# Exploring side-chain swaps in a nanobody against a STAS domain

The target is a STAS domain-containing protein from unclassified Armatimonadota.

Target sequence: MSRQGDSCFEIRLRNAEGIPIVQVVGNMTRAALKTVRLILERLASAGHYHVVLNIERVHNINWKLLTGLAGAVRSIRQHYGVVDLVPSRENVQELLQADRIGRLFRISLSERHAISRIKKLPRPPDKVSDTSARLK

Starting nanobody binder, numbered sequentially along its chain: QVQLVESGGGLVQAGGSLRLSCAASGSTFSNYLMGWYRQAPGKQRDFLAVISSEGSTYYADSVKGRFTISRDNAKNTAYLQMNSLKVEDTAVYYCAAFANGSVTRNYWGQGTQVTVSS

Predicted complex (target, then binder):
Amino acid sequence: MSRQGDSCFEIRLRNAEGIPIVQVVGNMTRAALKTVRLILERLASAGHYHVVLNIERVHNINWKLLTGLAGAVRSIRQHYGVVDLVPSRENVQELLQADRIGRLFRISLSERHAISRIKKLPRPPDKVSDTSARLK
Amino acid sequence: QVQLVESGGGLVQAGGSLRLSCAASGSTFSNYLMGWYRQAPGKQRDFLAVISSEGSTYYADSVKGRFTISRDNAKNTAYLQMNSLKVEDTAVYYCAAFANGSVTRNYWGQGTQVTVSS
Repeated sequence: MSRQGDSCFEIRLRNAEGIPIVQVVGNMTRAALKTVRLILERLASAGHYHVVLNIERVHNINWKLLTGLAGAVRSIRQHYGVVDLVPSRENVQELLQADRIGRLFRISLSERHAISRIKKLPRPPDKVSDTSARLK
Repeated sequence: QVQLVESGGGLVQAGGSLRLSCAASGSTFSNYLMGWYRQAPGKQRDFLAVISSEGSTYYADSVKGRFTISRDNAKNTAYLQMNSLKVEDTAVYYCAAFANGSVTRNYWGQGTQVTVSS
């Protein structure tokens, strides 16, 4: 059980209206990145191809570290999915200017808007019995 | 390729209003986040506002409440409405189109001059 460096981040898994939310709080360290990558891979393996990555509460983001998610994100996109990135207020300008981030992620300026956009996407027709039309 | 052309700059009195337009050429305008920046002589380029393809916005604190970014995807145009203008708003204003998901690179306009006189 290692605590070295992990006091710099927390990862919260949430579900909002049927949509998985991976939230990072604190610093986006290599350890946090590895954990996020594993979570995205598990979600994709379970058939969840529309995911929100919320980094609104991440401090001093190193956008180059986010490219370490490329494999997991590309796998989701190959299934016509999206990883919708919600940046912190202090980092939004820097992230927008990093071309690789915009190519890898869809960027939403709020979590609510990311959820709304994902709810409008078509779903695979034969897998999930989804009753979202009944306003769950 | 995307080309961005700003218009609507000029001379305006302090307290006045001005609306900038950013016309984009290209069929993929609706895929970009659109932003406005400015640069005064001898200063770094400052972020002002950004709007997502679906209309969510974010503003720099220095212009929040005075400036409004908007877009019309049918006209491939982004706008910056600037109210309550101050002499300190004098700068060259640039629009930008930022890569988002399926699009591959960022684009910048050539800029339009805004001069606010007292």

Every structure, gain and loss described here is computed rather than measured.

## 1. Y58→F and N100→D

Binder Y58 rests against target R89 and V92, while binder N100 touches target R106 and I107, hydrogen-bonding to the latter's backbone. This mutant is predicted to perform worse than the parent sequence, here the starting nanobody. No reliable pose emerges, and neither swap can be blamed alone.

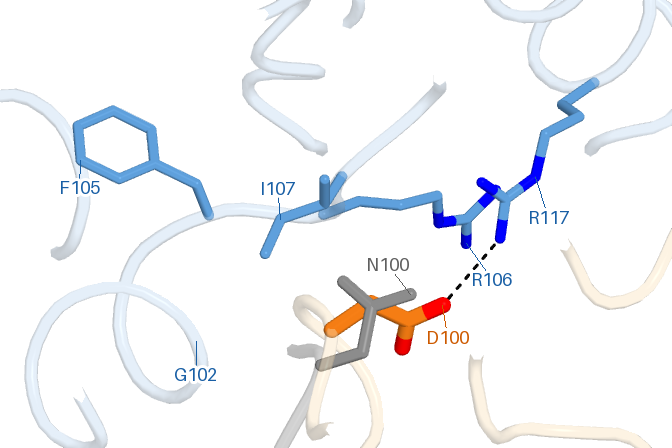
N100→D near target R106, I107 and R117, with the old side chain gray, the new one orange and target residues blue. In every panel, a dashed line is a polar contact in that particular model; the text counts only contacts that most of the models share.

## 2. S52→Y and N106→K

Binder S52 grazes target L109 and H113; binder N106 hydrogen-bonds to target D99 and the L96 and Q97 backbone. The mutant is expected to associate far less readily than the parent sequence. Its placement is uncertain, but added bulk or lost hydrogen bonds could be responsible.

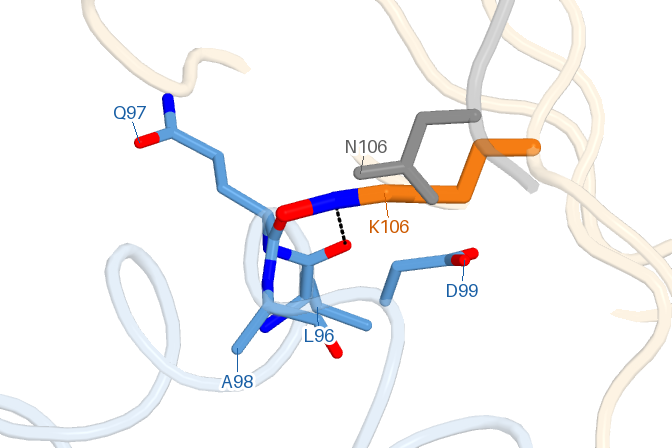
N106→K beside target L96, Q97 and D99.

## 3. F98→L and G101→E

In the binder's CDR3 loop, F98 contacts target L96 and Q97, and the G101 backbone hydrogen-bonds to target R77, G102 and F105. The modelled mutant engages less strongly than the parent sequence, without a dependable pose. Glycine may allow a backbone shape that glutamate resists.

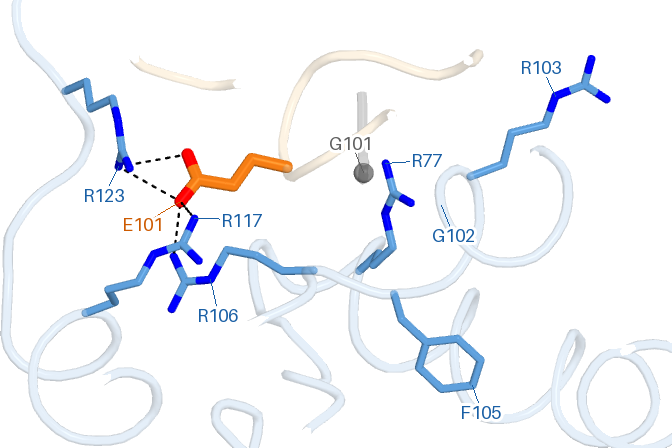
G101→E near target R77, G102 and F105.

## 4. V50→Q, Y59→E and T104→K

Binder V50 sits against target L96 and L109. Binder Y59 only brushes target R89, as binder T104 does target D99 and R103. Predicted performance falls far below the parent sequence's. The geometry is unresolved, though polar glutamine may suit the two leucines poorly.

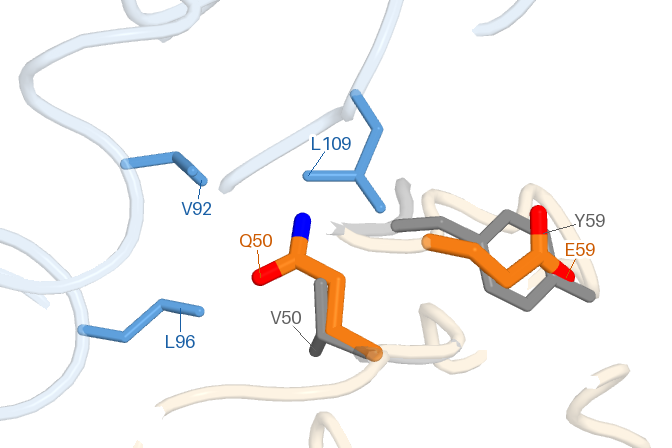
V50→Q and Y59→E laid onto the parent's pose, with target V92, L96 and L109.

## 5. S56→P and F98→L

In CDR2, binder S56 hydrogen-bonds to target H113; binder F98 lies against target L96 and Q97. The mutant is predicted to associate more readily and becomes the parent sequence.

P56 contacts target L109 and H113, and L98 keeps target L96, although binder N106 loses its bonds to the target backbone. Proline may stiffen CDR2 while offering a nonpolar surface, but its contribution is not isolated.

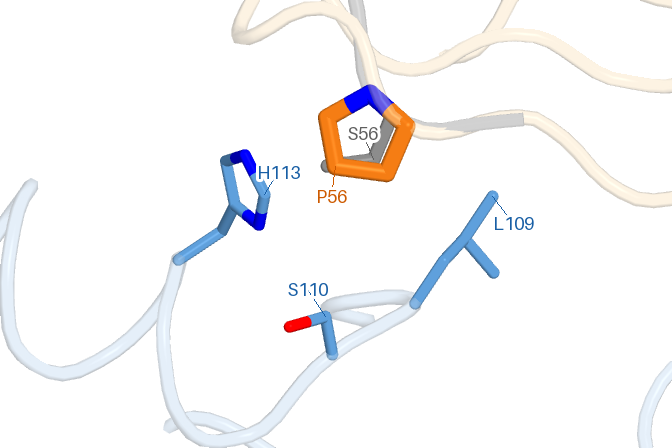
S56→P beside target L109 and H113.

## 6. P56→L

Binder P56 leans on target L109 and H113. With leucine there, computed engagement is far weaker than the parent sequence's, and no trustworthy pose appears. Both residues are nonpolar, suggesting that proline's compact shape or rigidity matters.

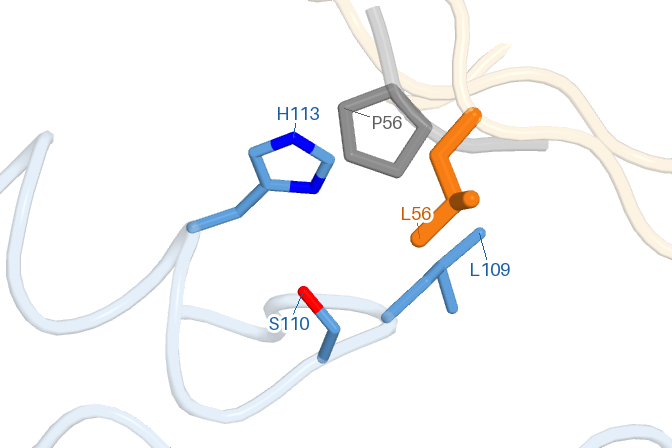
P56→L with target L109, S110 and H113.

## 7. P56→Y, N100→L and T104→Y

Binder P56 meets target L109 and H113, while binder N100 and T104 hydrogen-bond to target I107 and R103, respectively. The mutant is expected to perform far worse than the parent sequence. Its contacts are uncertain; losing proline again is one plausible cause.

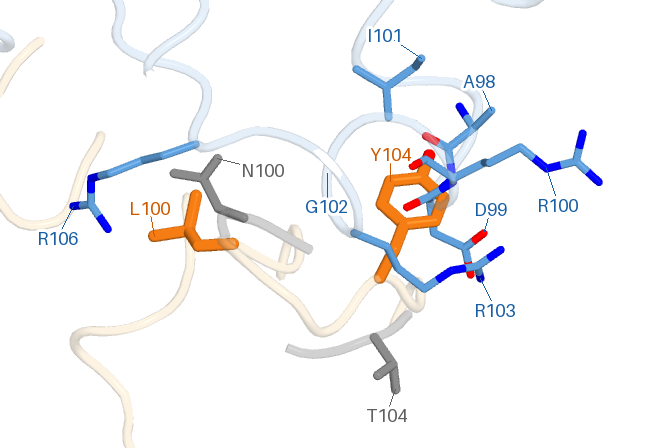
T104→Y and N100→L laid onto the parent's pose, near target D99, R103 and R106.

## 8. L33→W, Y58→E and N106→R

Binder L33 touches target I107, Y58 touches target R89 and V92, and N106 touches target D99. Predicted association is poorer than for the parent sequence.

E58 forms a salt bridge with target R89, W33 spreads across target I107 to L109, and the new arginine bonds to target L96's backbone. However, the pose shifts and binder L98, A99 and N100 lose contacts, which may outweigh those gains.

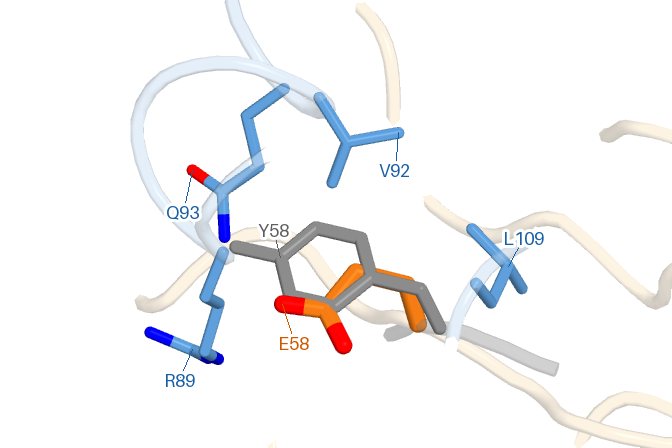
Y58→E near target R89 and V92.

## 9. S52→D, G101→T and T104→N

Binder S52 contacts target L109. The binder's backbone bonds to target R77, G102 and F105 at G101, and to target R103 at T104. The mutant is computed to engage far less strongly than the parent sequence.

Those bonds survive, D52 adds a salt bridge to target R117, and T101 touches target F105 and R106. The contacts do not explain the loss; strain from replacing glycine might.

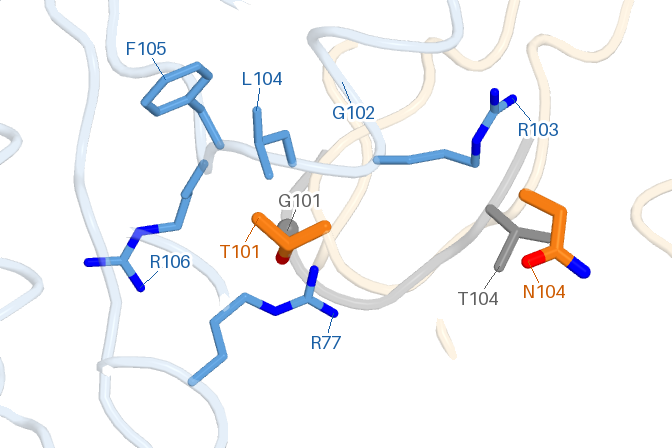
G101→T and T104→N with target R77, R103 and F105.

## 10. L98→K and N100→K

Binder L98 rests on target L96, and binder N100 on target R106 and I107. The mutant's predicted performance is far worse than the parent sequence's. It cannot be placed reliably, but lysines plausibly clash with a surface of hydrophobic residues and positively charged arginines.

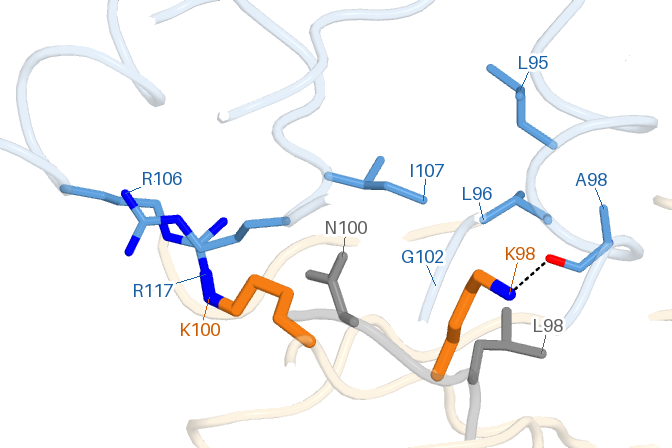
L98→K and N100→K near target L96, R106 and R117.

## 11. T57→H

Binder T57 makes only glancing contact with target L109. The mutant is expected to associate more readily and becomes the parent sequence.

H57 also scarcely reaches that leucine. Neighbouring binder Y58, however, trades its hydrogen bond to target R89's backbone for bonds to the P87 and L109 backbone, so the benefit may be indirect.

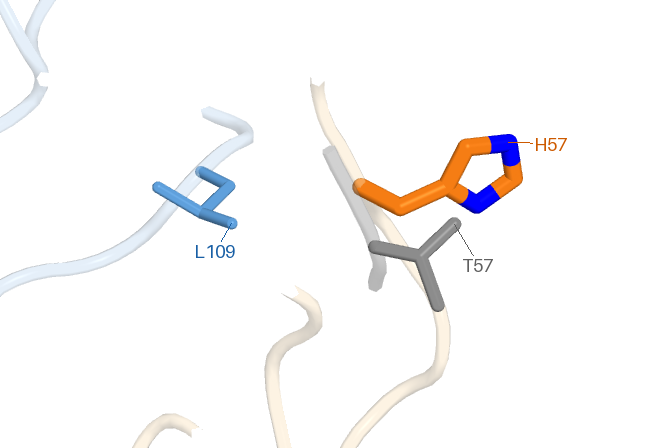
T57→H beside target L109.

## 12. H57→T, Y58→M and N100→D

Binder H57 skims target L109; Y58 bonds to the target backbone and contacts target S88, R89, V92 and L109; N100 meets target G102, R106 and I107. The mutant is predicted to engage more strongly and becomes the parent sequence, with threonine restored at 57.

M58 lies along target P87, S88, R89, V92 and L109. D100 keeps the bond to target I107's backbone and gains a salt bridge to target R117. Flexible packing and charge pairing may both help. N100→D also appeared in the first mutant, so its value may depend on its companions.

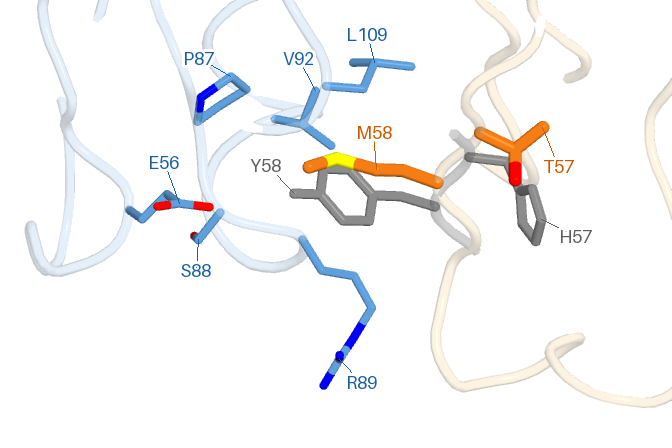
Y58→M and H57→T with target P87, R89, V92 and L109.

## 13. P56→L and T57→A

Binder P56 now contacts target H113, while binder T57 hardly meets target L109. The modelled mutant performs far worse than the parent sequence. L56 reaches both target residues and A57 remains peripheral, so contacts offer no explanation. Proline's backbone constraint again seems relevant.

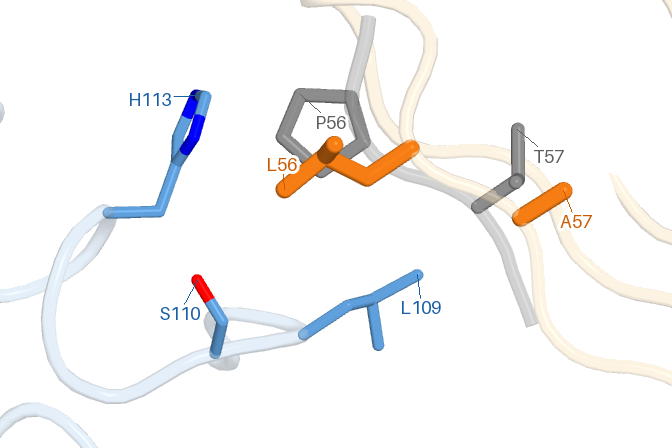
P56→L and T57→A near target L109 and H113.

## 14. L33→W

In CDR1, binder L33 sits against target I107. The mutant is predicted to associate far less readily than the parent sequence.

W33 additionally reaches target L96, S108, L109 and H113, but binder F47 loses target V92, and binder M58 loses target P87 and S88. The large ring probably disturbs the fit elsewhere.

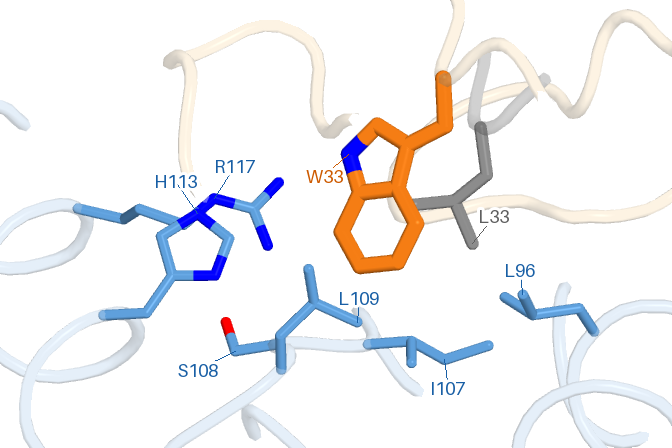
L33→W among target L96, I107, L109 and H113.

## 15. L33→I, G101→S and S102→T

Binder L33 touches target I107. Binder G101 and S102 both bond to target G102's backbone, with G101 also reaching target R77 and F105. Computed engagement is far weaker than the parent sequence's.

I33 adds target L96 and S101 gains contacts, but the bond to target R77 disappears. T102 trades its backbone bond for contact with target R106. Disrupted backbone pairing may cost more than the extra packing returns.

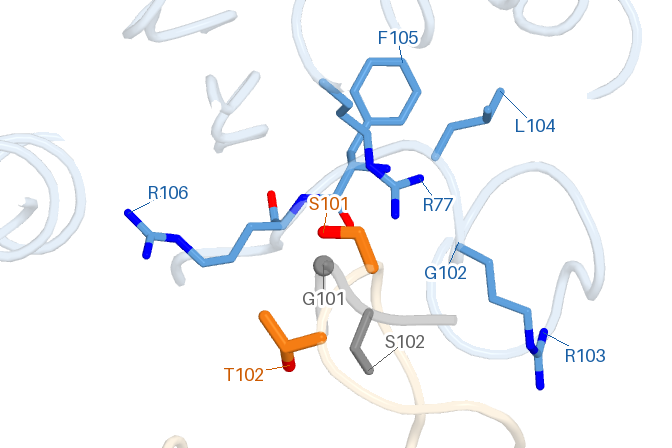
G101→S and S102→T near target R77, G102 and R106.

## 16. N31→G, G101→E and S102→I

Binder N31 has no lasting target contact, whereas binder G101 and S102 pair with the target backbone. The mutant is expected to perform far worse than the parent sequence and lacks a convincing pose. Every mutant replacing G101 fares poorly, which suggests glycine matters, though none changes it alone.

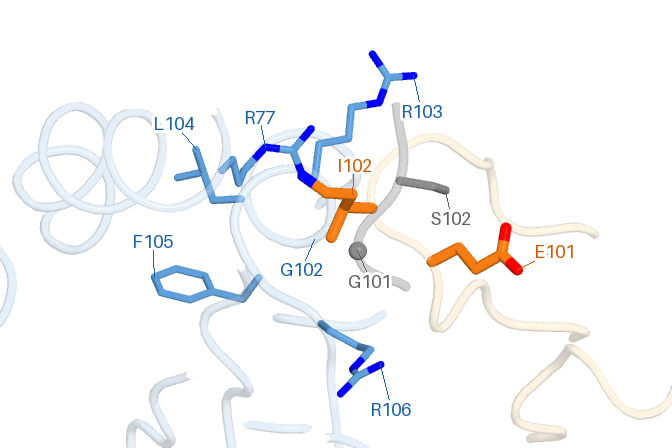
G101→E and S102→I with target R77, G102 and F105.

## What the predictions favor

The best design is mutant 12, predicted to bind far better than the start. It carries S56→P, Y58→M, F98→L and N100→D.

Final sequence: QVQLVESGGGLVQAGGSLRLSCAASGSTFSNYLMGWYRQAPGKQRDFLAVISSEGPTMYADSVKGRFTISRDNAKNTAYLQMNSLKVEDTAVYYCAALADGSVTRNYWGQGTQVTVSS

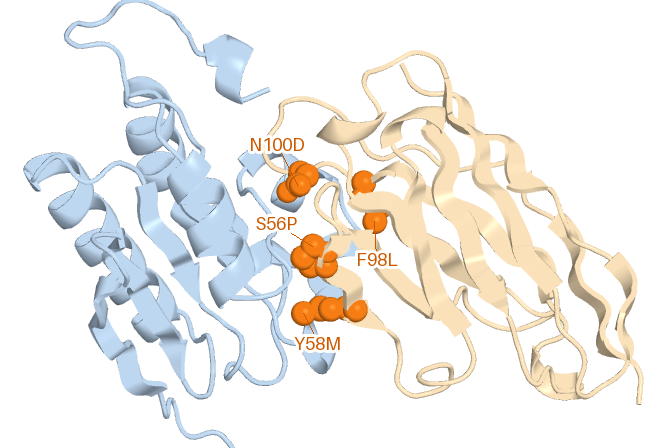
The final complex, with the target pale blue, the binder pale orange and side chains differing from the start as orange spheres.

The predictions favor moderately sized nonpolar binder residues on the target's hydrophobic surface: L33 on I107, V50 and L98 on L96, and M58 across P87, V92 and L109. They also favor compact, rigid proline at binder position 56, against target H113.

Around this surface, acidic residues complement the target's arginines: binder E54 and D100 pair with R117, and binder D61 with R89. Small binder residues G101 and S102 appear to preserve backbone pairing with the target around G102.

The predictions disfavor tryptophan at binder position 33 and leucine at 56. Combined swaps also caution against replacing G101, putting glutamine at 50, or adding positive charge at 98, 100 or 106. Extra contacts seem of little use here when they disturb the existing fit.